# Minibinder edits at the surface of a flavin reductase-like protein

The binder covers a composite surface on a flavin reductase-like domain-containing protein from Planctomycetota. The surface comprises a helix near the N-terminus, central strands and loops, a second helical patch, and a loop near the C-terminus. All structures here are computed, and every gain, loss or lack of change in binding is likewise an estimate rather than a measurement.

Target sequence: MQKQTDYLEAIKTKYPEQVIIAIAKDPTGRPNPITLGWAMTVSFEPPMWAIAVSEIHYTPSCIRHSKCFTIALPSADQKDAAMFFGSRSGRDIDKFAACPRHCATEPAKKIDSVLLCEAVANFECTLEKEYPAGDHIIFIGKVVSSTINTDPNRRLYTLGPGHKLGAVSAR

Starting binder, 83 residues: SEEDLTPEEREENREADAVLAELKELIDKYYASGIDDDFYKYVVKEIKRKIKEFKKAGNHAGAKRAFRVLMSLEAGSDFNPID

Co-folded model of the target and the binder:
């Protein structure tokens, strides 16, 4: 039986949920990472991701400028890096330079961005479309290259409200 | 711009900025705590209290900004709601 409740109580039942790190260069050419929970695959042919980014963040301007972005799927060892990338603004600091550990990058293969070396996987996306959605912007990215980490590691997820990052077993 | 604001609007924005800075510090401590459940309950309670205080003072813009902080934590949007 269904019971009426407010949105914030109901939405908490969606966890666990994936977490990703989006990376786009800013106008000075500096890669800017951000940790996001609102991402999904949205097409097979061609392969596409969608990400929803708050309009108040720096990342939308970076994606609009560079017309591309990387989606990295962080590993369990990158929990502190994901917290760091998500809790700072790239307007204020160089996040990759300031990140203490598990933040190594390498040049992307196809797009003007970087890959996160210790991520489980990286997807290089060209910007296809964007759609305003309330206080967020949905960016649709077409995957033009993908990589997978050769060292097995568990993927990082958000396990509960309050950005409870953690790993789950994957088979 | 700030030049276009009335003295009352400037004061409301300063009050909201001060409260949001306090919430930012609280959230940063929460993140540094290793995501402790009891600490999270305290964070949520404090944000709700600030929302109520803004509404009582008639600072509806401040209330909306504080509510967005609560939503970012509860609904799992971006980690930094005060960007």

The binder's first two helices and their connecting loop face the target's Pro161–Lys164 segment. Its third helix lies against target Leu8–Tyr15, and its tail runs past target Trp38, His57 and Gly86. Edits always refer to binder residues and are made on the running best, initially the starting design.

## The third helix and tail

The predicted effect of Met71→Phe/Asp78→Lys on affinity is negligible. Phe71 extends the methionine's packing on target Leu8 to Tyr7 and Trp38. Lys78 gives up hydrogen bonds to target Ser54 and His57, reaches the Arg88 backbone, and lies near the like-charged Lys95. Gains and losses may cancel, and the edits are not kept.

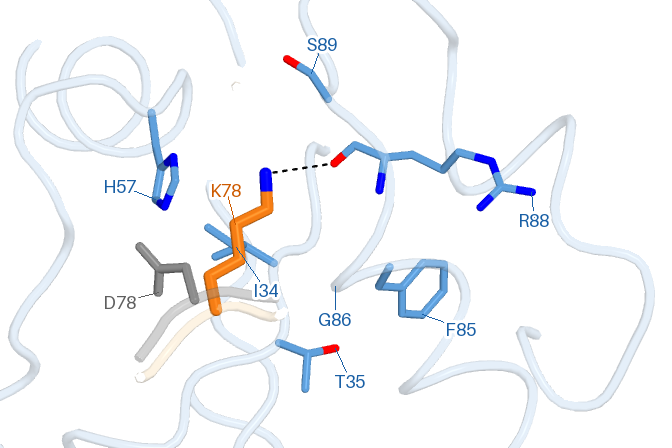
Asp78→Lys near target Ile34, His57, Gly86 and Arg88, with the old side chain gray, the new one orange and target residues blue. Only one of the repeated predictions is pictured each time, with dashes for its possible hydrogen bonds; only those that persist from model to model count as bonds in the text.

If the binder is edited by Leu70→Phe/Leu73→Val/Glu74→Tyr/Ala75→Pro, it is predicted to bind far less strongly, with no reliable pose. The original stretch touches target Leu8 and Ile11, forms a salt bridge with Lys12, and makes several backbone hydrogen bonds. Tyrosine cannot keep the salt bridge, and proline may distort the helix end.

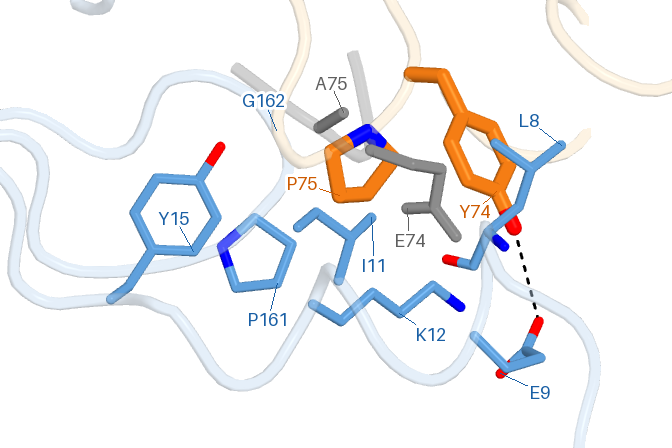
Ala75→Pro and Glu74→Tyr near target Leu8, Ile11, Lys12 and Tyr15.

## Contacts around the target's Gly162 loop

Engineered into the running best, Ile35→Trp/Tyr40→Thr loosens predicted binding. Trp35 packs on target Lys164 as isoleucine does, but the short Thr40 only grazes Pro161 and Gly162, which the tyrosine ring covers. The binder's Asp37 and Arg68 also lose their salt bridges to target Lys164 and Asp135.

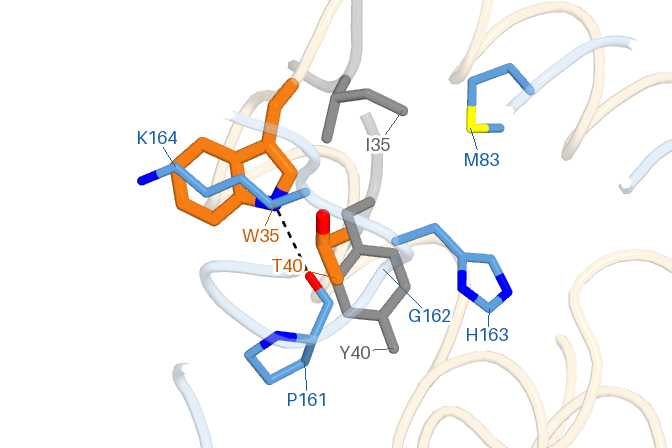
Ile35→Trp and Tyr40→Thr beside target Pro161, Gly162, His163 and Lys164.

For Tyr30→Phe/Arg68→Lys/Pro81→Ile/Asp83→Gln, the computed binding outlook is negative. Phe30 still rests on target Gly162 but lacks the hydroxyl that bonds to its backbone. Lys68 and Gln83 give up salt bridges to target Asp135 and Arg91, and Ile81 loses a marginal contact with Ile56. The polar losses plausibly add up.

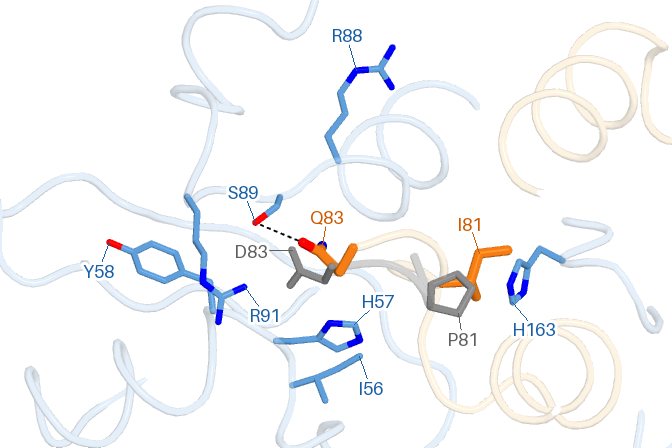
Asp83→Gln and Pro81→Ile near target Ile56, His57, Ser89 and Arg91.

The sequence containing Tyr30→Asp/Ile35→Leu is modelled to bind more loosely. Neither new residue holds a stable contact, so the originals' hold on target Gly162 and Lys164 is lost. Binder Tyr31 also shifts from target Ser87 and His163 toward Lys79 and Asp80.

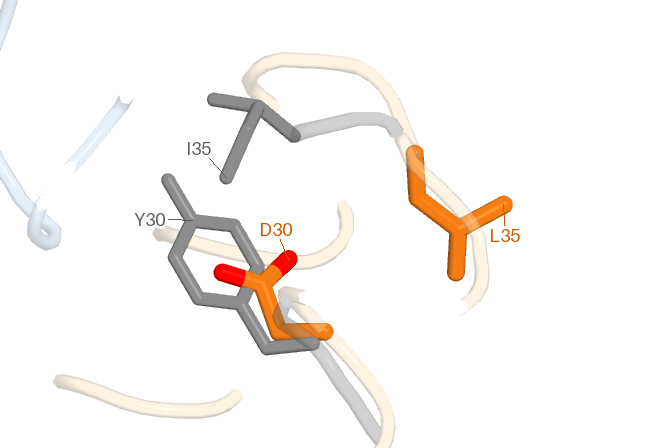
Ile35→Leu and Tyr30→Asp, with the old binder laid onto the new pose and no target residue close enough to draw.

The expected effect of Tyr30→Ala/Tyr31→Trp on affinity is detrimental. Ala30 is too short to reach target Gly162, while Trp31 keeps Met83 and Ser87 but loses His163. The larger ring apparently does not make up for the missing tyrosine next to it.

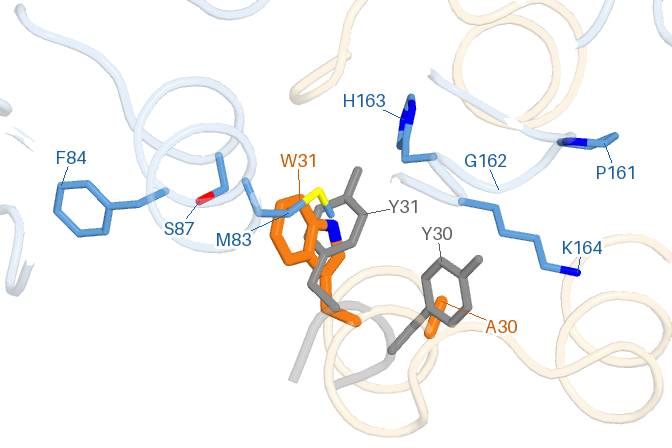
Tyr31→Trp and Tyr30→Ala near target Met83, Ser87, Gly162 and His163.

## The helix end and the adjoining tail

With Tyr40→His/Glu74→Leu/Gly76→Leu/Asp78→Pro, the binder is predicted to bind far less strongly, and its placement is uncertain. The original residues contact target Pro161, Lys12, Tyr15 and His57, respectively. Besides removing two carboxylates, the edits may restrict the turn out of the third helix. The running best is unchanged.

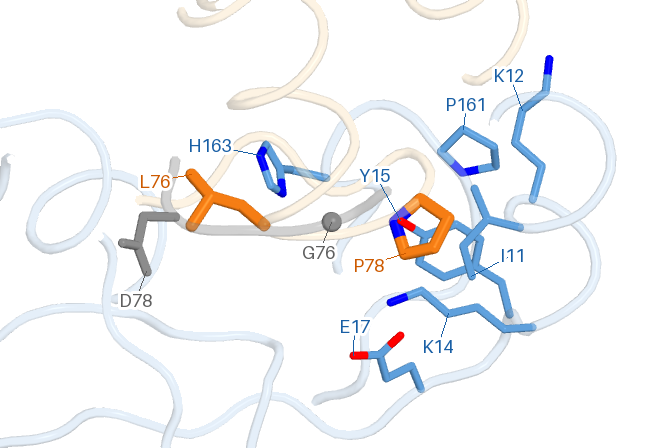
Asp78→Pro and Gly76→Leu, with the variant laid onto the earlier pose, near target Lys14, Tyr15 and Glu17.

Introducing Lys29→Ala/Ala75→Gly roughly preserves predicted binding. Position 29 has no lasting contact either way. Gly75 loses packing on target Ile11 and a bond to Tyr15, but keeps backbone hydrogen bonds to Lys14 and Trp38. The alanine methyl thus seems dispensable, though the variant is not carried forward.

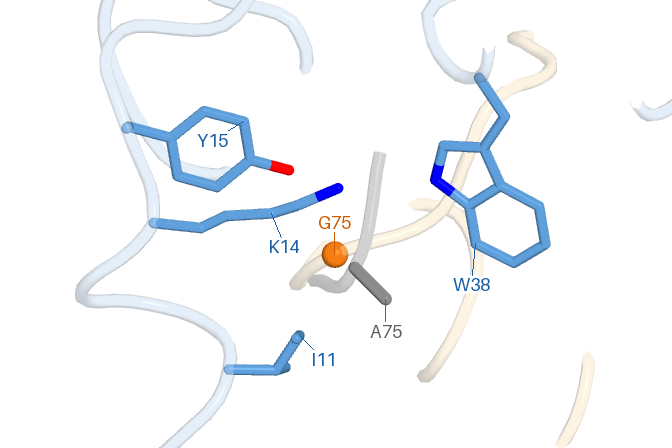
Ala75→Gly beside target Ile11, Lys14, Tyr15 and Trp38.

The computed outlook for Arg68→Ile/Leu70→Met/Ala75→Trp/Phe79→His is strongly negative, and no dependable complex emerges. Isoleucine cannot pair with target Asp135, and tryptophan may crowd the space by Ile11. Histidine makes the group against target Met83 and Leu165 more polar. These possibilities cannot be separated.

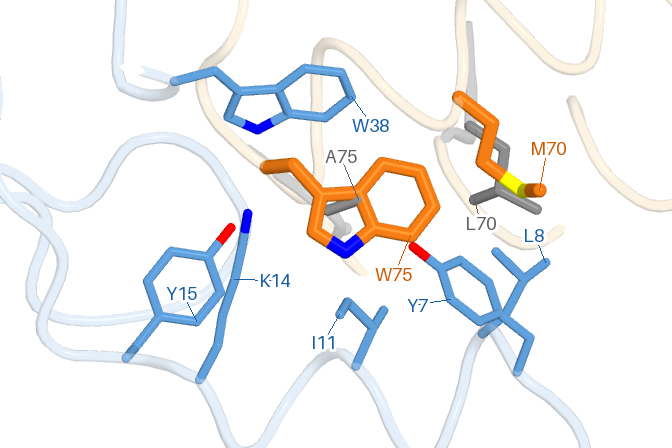
Ala75→Trp and Leu70→Met near target Leu8, Ile11, Tyr15 and Trp38.

The variant carrying Asp37→Glu/Glu74→Arg/Phe79→Tyr/Asp83→Arg is predicted to bind much more loosely, again without a trustworthy pose. Glu37 conserves its charge, but the arginines replace acids paired with target Lys12 and Arg91, probably turning attraction into repulsion. Tyr79 also adds a hydroxyl at a largely nonpolar site.

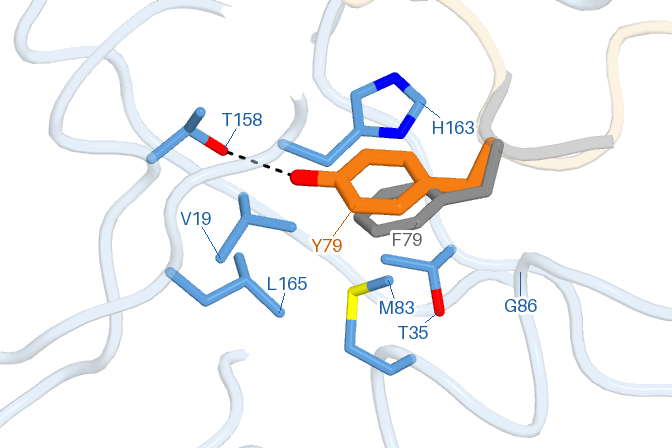
Phe79→Tyr among target Thr35, Met83, Gly86, His163 and Leu165.

For Tyr30→Asn/Phe79→Met, the modelled effect on affinity is unfavorable. Met79 keeps the phenylalanine's contacts except target Leu165, whereas Asn30 loses Gly162 altogether. Every Tyr30 replacement so far accompanies weaker predicted binding, although each comes with other edits and with loss of the salt bridge between binder Arg68 and target Asp135.

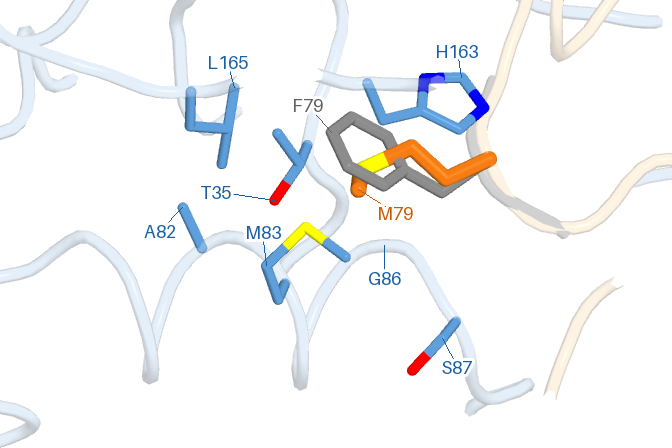
Phe79→Met among target Thr35, Met83, Gly86 and His163.

If edited by Asp37→Trp/Glu74→Met, the binder is expected to bind less strongly. Trp37 packs on target Lys164, and Met74 on Leu8 and Lys12, but both salt bridges are gone. Nonpolar contact seems a poor exchange for charge pairing here, even though the repulsion from target Glu9 is removed. The starting design remains the running best.

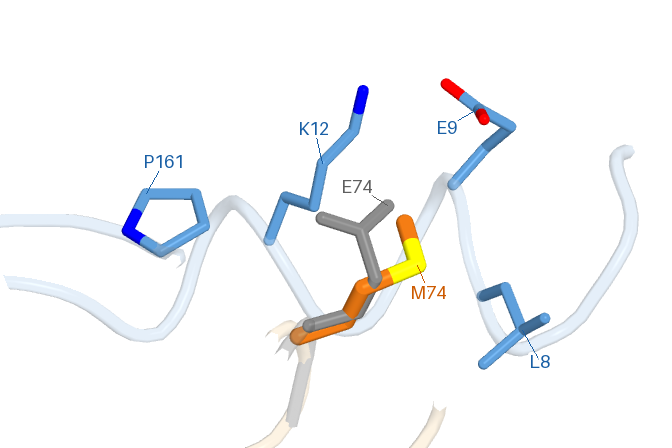
Glu74→Met near target Leu8, Glu9 and Lys12.

## The central strands and their flanks

Built into the running best, Ser77→Gly/Phe79→Ile tightens predicted binding. Gly77 trades packing on target Trp38 for a backbone hydrogen bond with Gly37. Ile79 keeps target Thr35, Met83, Gly86 and His163, exchanging Leu165 for Ser87, and binder Asp78 gains a hydrogen bond to target His136. Smaller side chains may let the tail seat more closely, though neither edit is tested alone. This variant becomes the running best.

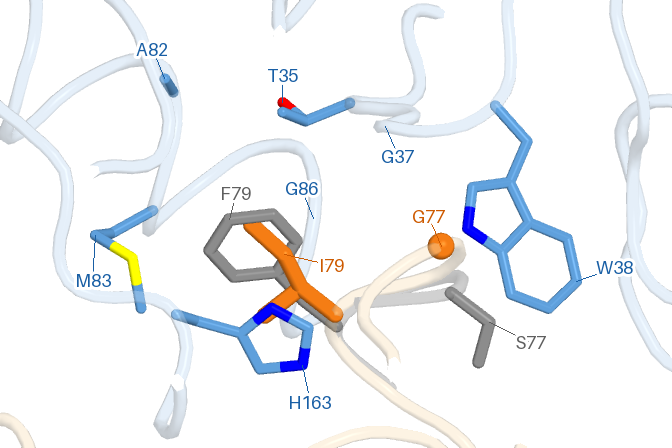
Phe79→Ile and Ser77→Gly near target Thr35, Gly37, Trp38 and Met83.

For Tyr31→Arg/Glu74→Pro/Ile79→Arg/Asp83→Trp, the predicted outlook is very poor, and the pose is unresolved. The edits remove the acids paired with target Lys12 and Arg91, and put positive charges where side chains pack on Met83. Proline may also disrupt the third helix. None is retained.

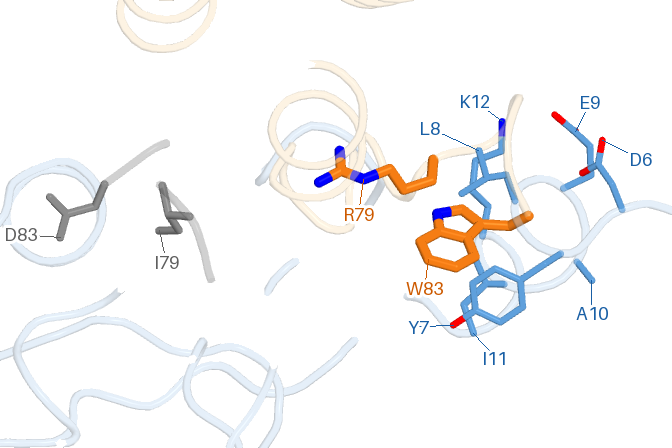
Ile79→Arg and Asp83→Trp, with the variant laid onto the earlier pose and target Asp6 through Lys12 drawn.

The sequence containing Ile35→Tyr/Ala75→Gly is computed to bind more tightly. Isoleucine touches only target Lys164, whereas Tyr35 also spans Met83 and His163. Gly75 loses target Ile11 and keeps only its backbone bond to Lys14. Since glycine was in a neutral variant earlier, the tyrosine is the likelier source of the gain. Size alone seems insufficient, as Trp35 reached no additional target residues. Both edits are carried forward.

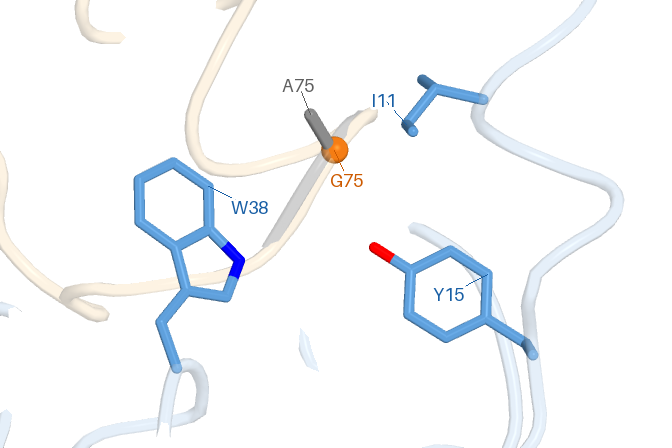
Ala75→Gly beside target Ile11, Tyr15 and Trp38.

The predicted effect of Ala18→Val/Met71→Ala/Gly75→Ala/Asp78→Glu on affinity is beneficial. Restored Ala75 regains target Ile11 and Trp38. The longer Glu78 adds packing on target Leu36 and keeps hydrogen bonds to Ser54 and His136, though not to His57. Val18 stays clear of the target, and Ala71 gives up most packing on Tyr7 and Leu8, so the contacts suggest no benefit from these two. All four edits are kept.

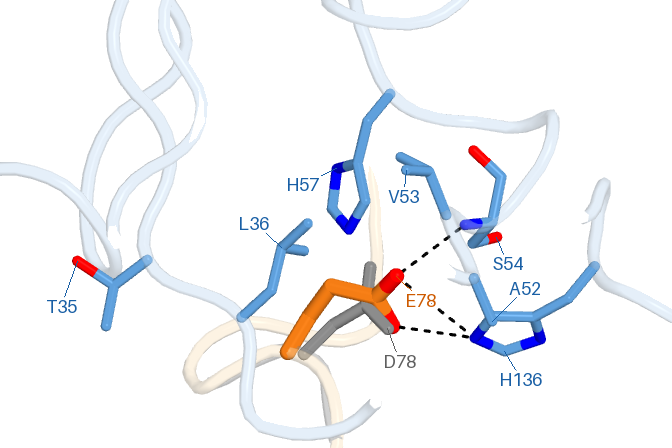
Asp78→Glu near target Leu36, Ser54, His57 and His136.

## What the target favors

The best design overall carries Ala18→Val/Ile35→Tyr/Met71→Ala/Ser77→Gly/Asp78→Glu/Phe79→Ile. It is predicted to bind far more strongly than the start, with a confidently modelled interface.

Final binder: SEEDLTPEEREENREADVVLAELKELIDKYYASGYDDDFYKYVVKEIKRKIKEFKKAGNHAGAKRAFRVLASLEAGGEINPID

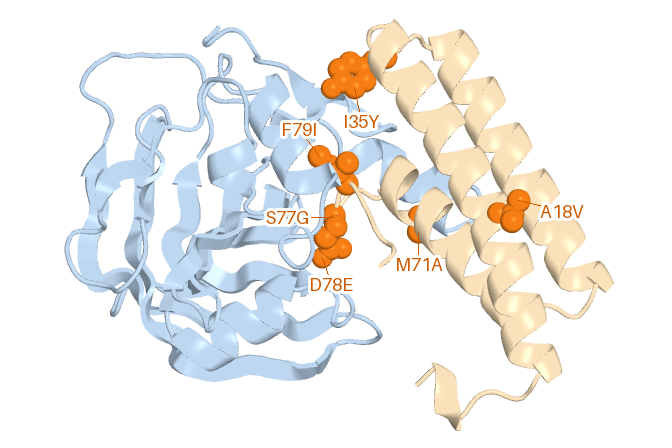
The final complex, with the target pale blue, the binder pale orange and side chains that differ from the start as orange spheres.

The predictions favor tyrosines at binder positions 30, 31, 35 and 40, covering target Met83 and Pro161–Lys164, with Tyr30 and Tyr35 bonding to the target backbone. Along the third helix, they favor nonpolar Phe67 and Leu70 against target Leu8, an acid at 74 for target Lys12, and alanine or glycine at 75. Position 71 tolerates both small and large nonpolar residues.

In the tail, the favored arrangement has glycines at 76 and 77 for backbone bonding, and Glu78 toward target Ser54 and His136. It places a compact hydrophobe at 79 against target Thr35 and Met83, and an acid at 83 for target Arg91.

Because edits always come in groups, these preferences are inferences. The predictions argue against replacing Tyr30, removing or reversing the charges at 74 and 83, adding bulk at 75 or 76, placing polar groups at 79, and introducing proline at 74, 75 or 78.